The target is a eukaryotic peptidylprolyl isomerase.

Target sequence: MAAKFTKTVLEAGSGPLPQAKQFVTVAADLYLAEGNVGIWSTHKPSGFLFPANKPNPFTYQAGVGSVVPGWEEGVASMQVGEKARLQIPWQYAYGASGNPGFKIPPKADLIFEITVLSVK

Starting minibinder: DEDEDQRLFIRATDVMRRLREVRRAAAAAGGPSPAQRRRIRRLERELRRLIELLPDARENFMTMMMMMGD

Computed backbone of the complex, before any changes:
């Protein structure tokens, strides 16, 4: 059974794990694994899609399909306060179609660096 | 204060999911049927209204829509 993500902990957390239906707020950076190309960031300028001059943490409801499967399962393993690097194979990200609006090509493996800021 | 915002946020997320589902079905069928087109328009109007009710969450909803890709 292929893993939906590979996680490297960058900073330990100490809070609870996110649970289904909770609201999770994260700081995140997204890269294409090939070439380490920056796509999106809640904190840094990320490209031409969205100017990121101000911090804008991202909030979503866990466990309801708001994010790709590799992200969903990866973050479910992360404590509040934890920062981790998630490598997500394309099959558990945007698949053979990619995401043209996000400038993600077909079959692109992704790297997310995520900090779980809060759950509620 | 935040109970209403939470309810609106949940509803917007649900509308986004329903939009993705009907758009995927339409694409698989070679384009939307008249019924699907009407449903897409209704869901788009509802999403637009919800975003206007939560203007501070606009960028967050744009990110959610992008994260909900195919």
């Amino acid at each position: 059974m292929a893993a939906k993500f590979t996680k490297t902990v960058l900073e330990a957390g100490s809070g609870p794990l996110p649970q289904a239906k909770q609201f999770v707020t994260v700081a995140a950076d997204l890269y294409l694994a090939e070439g380490n190309v920056g796509i999106w960031s809640t904190h840094k300028p990320s490209g031409f899609l969205f100017p990121a001059n101000k911090p804008n943490p991202f909030t979503y409801q866990a466990g309801v399909g708001s994010v790709v499967p590799g992200w969903e399962e990866g973050v479910a393993s992360m404590q509040v306060g934890e920062k981790a690097r998630l490598q997500i194979p394309w099959q558990y990200a945007y698949g053979a179609s990619g995401n043209p609006g996000f400038k993600i090509p077909p079959k692109a493996d992704l790297i997310f660096e995520i900090t779980v800021l809060s759950v509620k | 204060d935040e109970d209403e915002d939470q309810r609106l946020f949940i509803r917007a997320t649900d509308v986004m999911r329903r939009l993705r589902e009907v758009r995927r079905a339409a694409a698989a069928a070679g384009g939307p049927s008249p019924a699907q087109r009407r449903r897409i328009r209704r869901l788009e109007r509802e999403l637009r209204r919800l975003i206007e009710l939560l203007p501070d969450a606009r960028e967050n909803f744009m990110t959610m829509m992008m994260m909900m890709g195919d």

All structures and binding changes here are computational predictions, not experimental observations.

## Round 1: positions 10 and 67

Binding after p.Ile10Ala and p.Met67Tyr is predicted to be weaker. In the parent, the best design so far, Ile10 rests on the target's Phe23, while Met67 sits among its Trp40, Phe58, Trp71 and Phe102 and makes a backbone hydrogen bond to its Tyr94. The variant has no reliable pose. Tyrosine may crowd this aromatic pocket, or alanine may cover Phe23 too thinly.

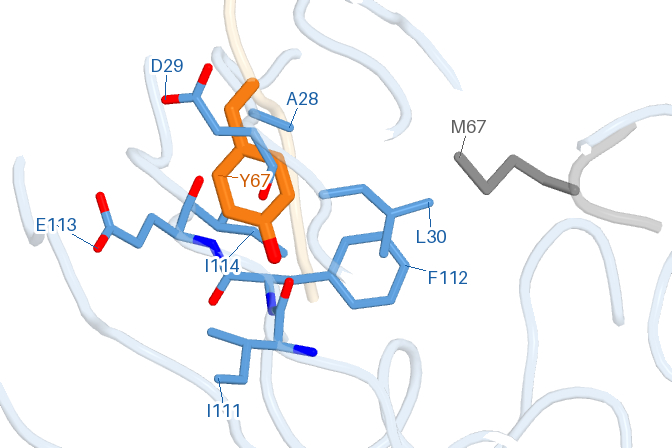
p.Met67Tyr, overlaid on the parent's pose near target Asp29, Leu30 and Phe112, with the old side chain gray, the new orange and target residues blue. These views use one predicted model apiece and draw its polar contacts as dashes; some don't hold up in repeat predictions, and the text doesn't count them.

## Round 2: positions 32, 64 and 66

With p.Pro32Ala, p.Met64Gln and p.Met66Asn, the modelled interaction keeps roughly the parent's strength. Binder position 32 lies in a loop, without lasting target contact. Gln64 still meets the target's Phe58 and adds a hydrogen bond to its Ser66. Asn66 keeps methionine's backbone bond to target Asn99 and its contact with Phe102, but leaves Gly101. Gains and losses may cancel.

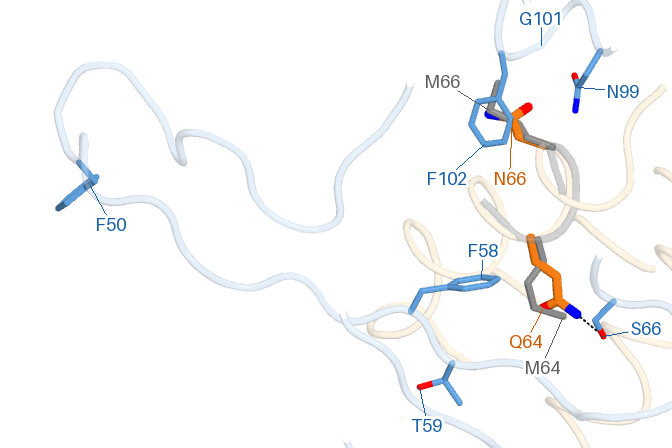
p.Met66Asn and p.Met64Gln beside target Phe58, Ser66, Asn99 and Phe102.

## Round 3: positions 64 and 68

The swaps p.Met64Gln and p.Met68Ser leave the binder's predicted hold about as it was. Gln64 now lies against the target's Phe58 and Tyr60 and bonds to its Thr59 backbone. Ser68 only grazes target Ser66, which methionine covered. Position 64 appears to tolerate an amide.

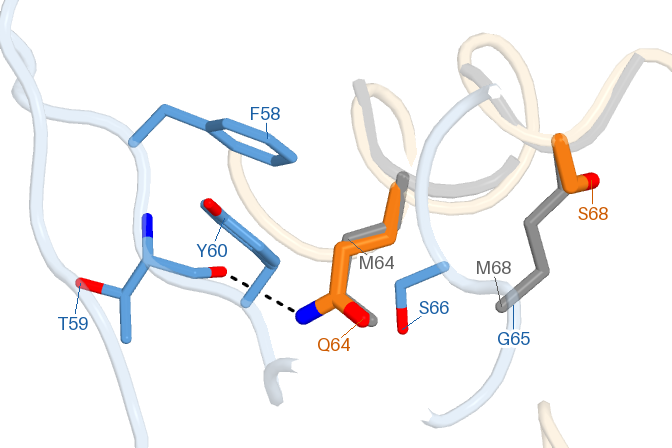
p.Met64Gln and p.Met68Ser with target Phe58, Thr59, Tyr60 and Ser66.

## Round 4: positions 9, 60 and 67

Introducing p.Phe9Tyr, p.Asn60His and p.Met67Val sharply lowers predicted affinity. No dependable pose emerges. The parent's Phe9 touches target Phe23 and Thr59, and its Asn60 lies along Phe58 and bonds to the Thr59 backbone. Histidine might disrupt that bond, and valine might underfill the pocket, but neither is tested alone.

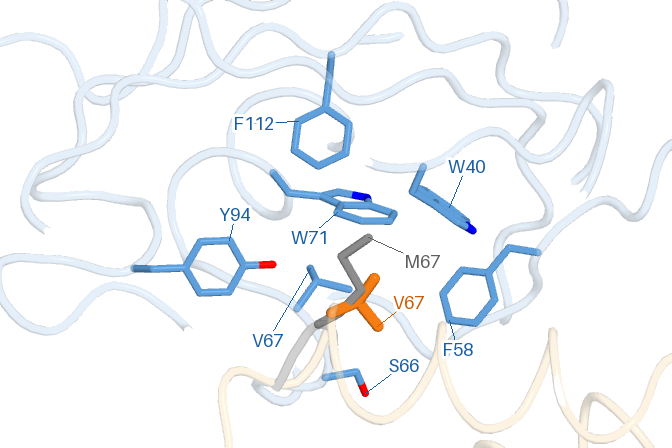
p.Met67Val among target Trp40, Phe58, Trp71 and Tyr94.

## Round 5: positions 64 and 67

The p.Met64Val and p.Met67Leu variant is expected to be far less able to bind. Both methionines contact the target's Phe58 in the parent, and the model cannot place the variant with confidence. Valine, short and branched near the backbone, could suit position 64 in the third helix poorly, though this round cannot separate the swaps.

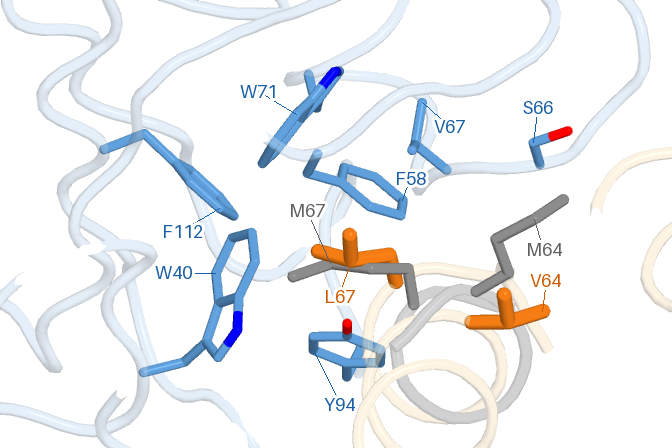
p.Met67Leu and p.Met64Val near target Trp40, Phe58 and Ser66.

## Round 6: positions 9 and 66

Following p.Phe9Met and p.Met66Lys, the target is predicted to be bound better than by the parent. Met9 stays on target Phe23 but leaves Thr59. Lys66 preserves the contacts with target Asn99, Gly101 and Phe102, plausibly because its hydrocarbon stem can substitute for methionine. The contacts do not explain the gain. Both swaps carry forward.

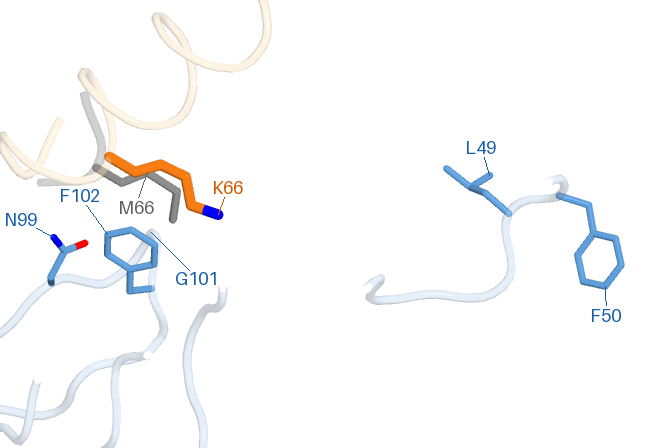
p.Met66Lys beside target Asn99, Gly101 and Phe102.

## Round 7: positions 59 and 67

Computed binding after p.Glu59Gly and p.Met67Leu is about the same, so the parent stays. Gly59 gives up glutamate's hydrogen bond to target Asn56, while the binder's Arg17 and Lys66 gain bonds to the target backbone. Leu67 reproduces methionine's pocket contacts, which suggests that Val64, or the pairing, was the trouble in round 5.

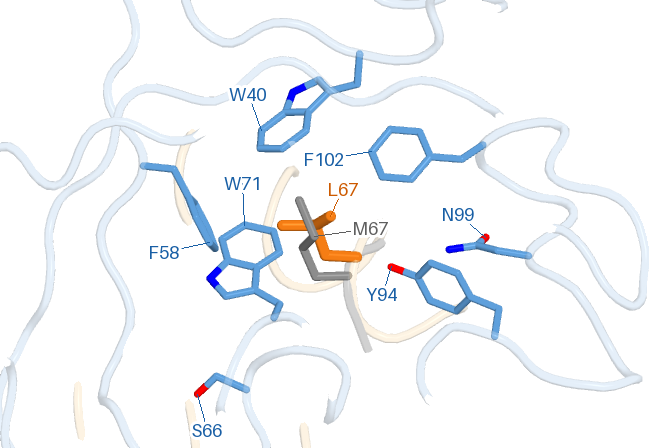
p.Met67Leu among target Trp40, Phe58, Trp71 and Phe102.

## Round 8: positions 59, 66 and 67

With p.Glu59Ser, p.Lys66Gln and p.Met67Val, the modelled interaction loses much of the parent's strength. Without a trustworthy pose, the former contacts with target Asn56, Asn99 and the pocket cannot be followed. Val67 is shared with round 4, making its short reach the leading suspect.

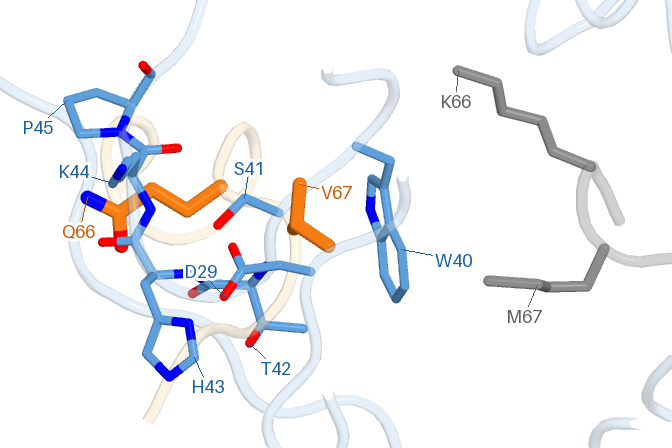
p.Met67Val and p.Lys66Gln, overlaid on the parent's pose near target Asp29, Trp40 and His43.

## Round 9: positions 6 and 10

The swaps p.Gln6Leu and p.Ile10Thr tighten the predicted hold. Both first-helix positions remain on the target's Phe23, and Leu6 also reaches its Lys120. A nonpolar leucine plausibly suits the ring and the lysine stem better than glutamine does, though Thr10 may contribute. This variant becomes the parent.

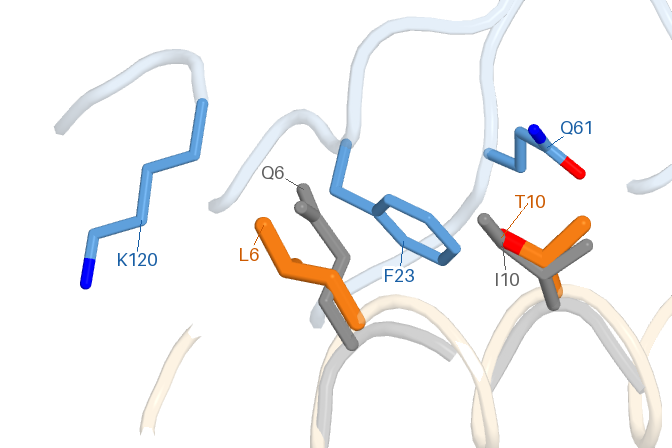
p.Gln6Leu and p.Ile10Thr with target Phe23, Gln61 and Lys120.

## Round 10: positions 54 and 67

Introducing p.Leu54Met and p.Met67Leu keeps predicted affinity roughly level, and neither is retained. The binder's loop position 54 has no persistent target contact before or after. Leu67 again matches methionine's contacts, so the two look interchangeable here.

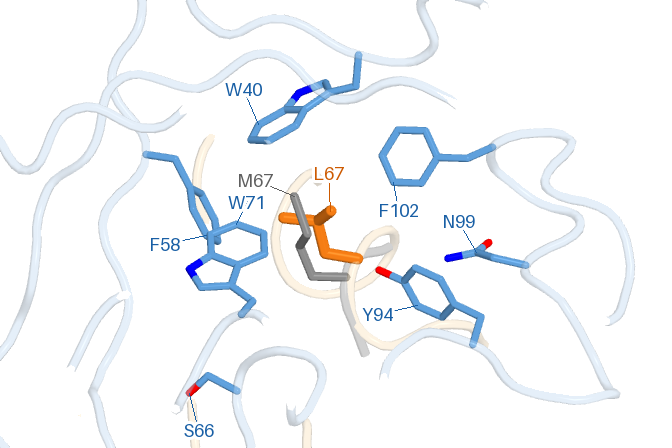
p.Met67Leu beside target Trp40, Trp71, Tyr94 and Phe102.

## Round 11: positions 13 and 67

The p.Thr13Ser and p.Met67Lys variant is expected to be much less able to bind. Its pose shifts: Lys67 abandons the pocket and merely brushes target Asn99. Ser13 bonds to the backbone of target Pro106, whereas threonine lightly touched the patch around Phe23 and Gln61. The cost of burying a charge in a nonpolar pocket is the likely cause.

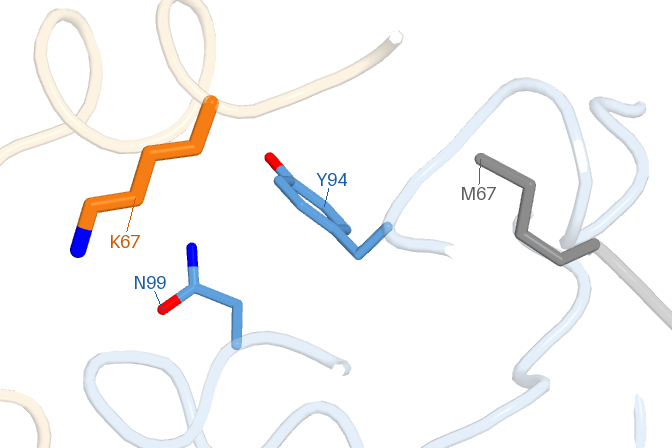
p.Met67Lys near target Tyr94 and Asn99, with the parent overlaid on the variant's pose.

## Round 12: positions 6, 64 and 66

Following p.Leu6Gln, p.Met64Gln and p.Lys66Glu, the target is predicted to be bound far worse. Gln6 loses target Lys120, and Gln64 trades contact with Tyr60 for a bond to the Thr59 backbone. Glu66 keeps lysine's contacts and even bonds to the target's Phe102 backbone. Since Gln64 was tolerated earlier, suspicion falls on the lost leucine and the charge reversal, but the contacts hardly explain so large a drop.

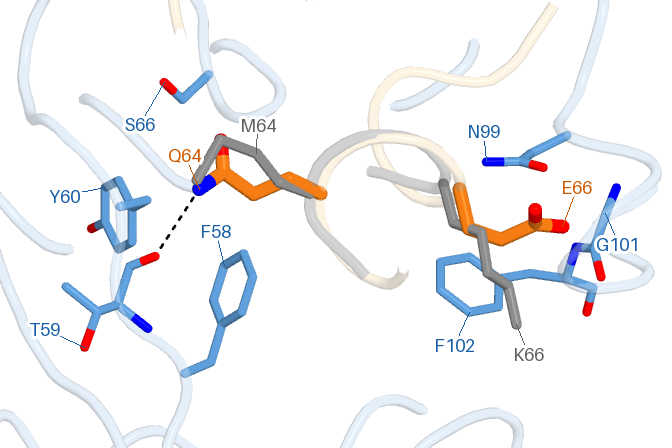
p.Lys66Glu and p.Met64Gln near target Phe58, Thr59, Asn99 and Phe102.

## Round 13: positions 56, 64 and 67

Predicted binding after p.Asp56Glu, p.Met64Asn and p.Met67Leu is stronger. Binder position 56 stays out of steady contact, and Leu67 preserves the pocket contacts. Asn64 leaves target Tyr60, keeps Phe58 and bonds to the Ser66 backbone. The binder's Lys66 gains a bond to the target's Gly101 backbone, while its Arg20 loses one to Gly65. As Leu67 looked neutral in rounds 7 and 10, Asn64 is the likeliest contributor. All three swaps are kept.

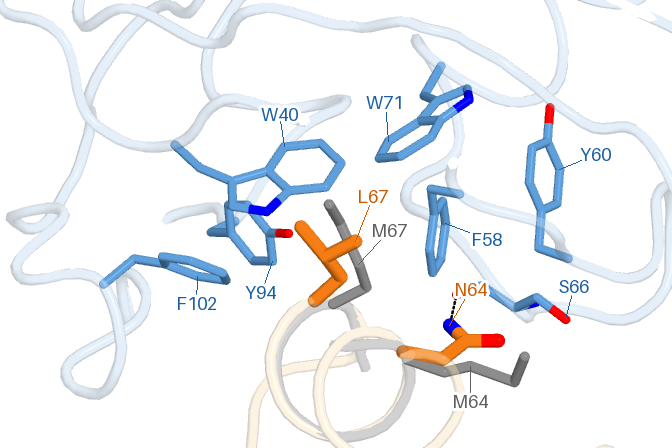
p.Met67Leu and p.Met64Asn with target Trp40, Phe58, Tyr60 and Ser66.

## Round 14: positions 1, 21 and 67

With p.Asp1Ser, p.Glu21Asp and p.Leu67Ile, the modelled interaction gains strength over the parent. Binder positions 1 and 21 make no stable target contact. Ile67 retains leucine's contacts and adds the target's Val67, suggesting a fuller fit. The binder's Glu2 also forms a salt bridge with target Lys120, and its Arg20 regains the Gly65 bond, so the credit may be shared. This is the new parent.

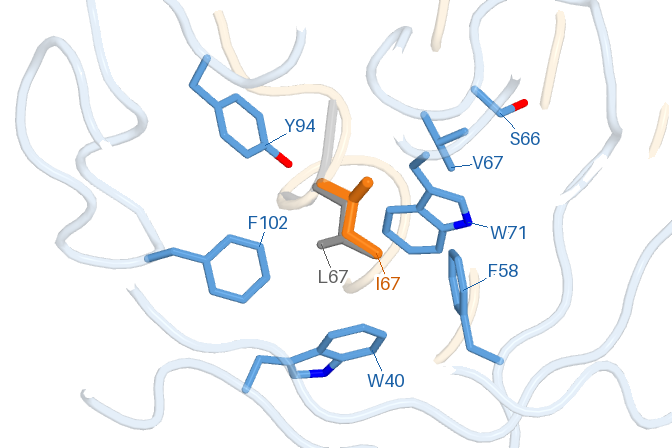
p.Leu67Ile among target Trp40, Phe58, Val67, Trp71 and Phe102.

## Round 15: positions 2 and 68

The swaps p.Glu2Gln and p.Met68Ile loosen the predicted hold. Neutral Gln2 scarcely reaches target Lys120, while Ile68 rests on target Ser66 as methionine did. The lost salt bridge is the more evident explanation.

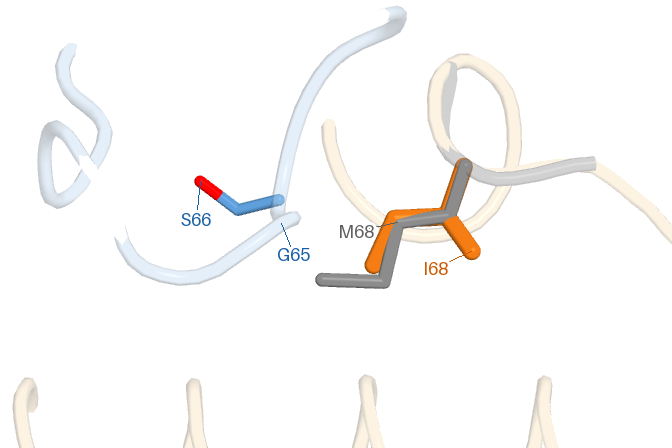
p.Met68Ile beside target Gly65 and Ser66.

## Round 16: positions 2, 17 and 20

Introducing p.Glu2Leu, p.Arg17Met and p.Arg20Glu greatly lowers predicted affinity. No credible pose remains. Leucine cannot form the salt bridge to target Lys120, and neither methionine nor glutamate can donate the hydrogen bonds that the arginines offer, presumably to the backbone carbonyls of target Val64 and Gly65. Any of these losses could matter.

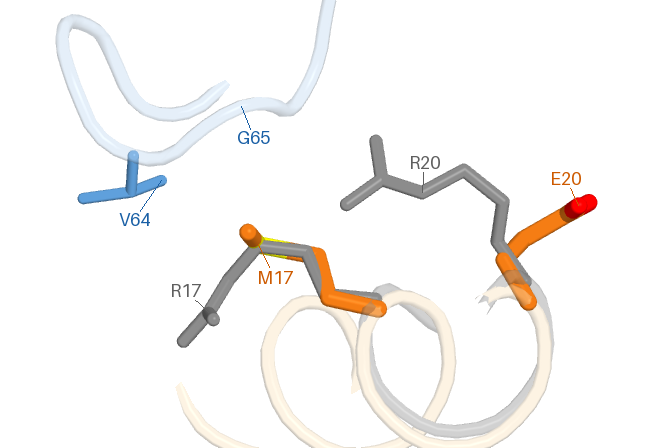
p.Arg17Met and p.Arg20Glu, overlaid on the parent's pose near target Val64 and Gly65.

## The design and its target

The best design comes from round 14 and is predicted to bind far better than the start, with a confidently modelled interface.

Final sequence: SEDEDLRLMTRATDVMRRLRDVRRAAAAAGGPSPAQRRRIRRLERELRRLIELLPEARENFMTNMKIMGD

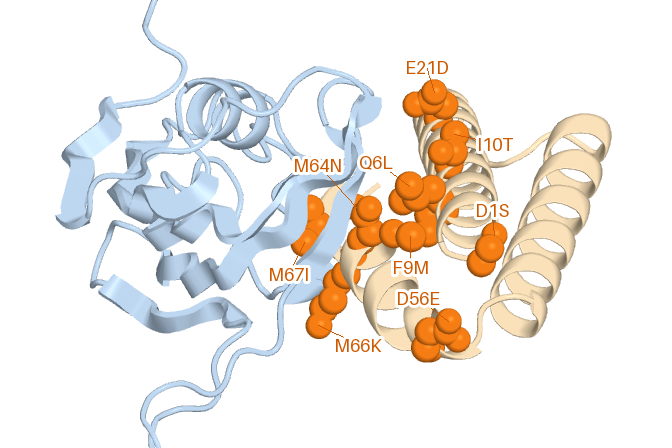
The final complex, with the target pale blue, the binder pale orange and side chains that differ from the start as orange spheres.

The predictions favor a medium-sized nonpolar side chain at binder position 67, in the target's pocket of Trp40, Phe58, Trp71 and Phe102. Isoleucine features in the best design, and methionine and leucine also fit. Around it, they favor Asn64 against target Phe58 and Ser66, and Lys66 along Asn99, Gly101 and Phe102. The binder's Asn60 and Thr63 also cover Phe58 and are reasonable to keep.

On the first helix, they favor nonpolar Leu6 and Met9 over target Phe23, acidic Glu2 opposite Lys120, and Arg17 and Arg20 as donors to the backbone at Val64 and Gly65.

They disfavor valine, tyrosine or lysine at binder position 67, valine at 64, glutamate at 66, and removing the charges at 2, 17 and 20. Every swap was tested in combination, so each preference remains an inference.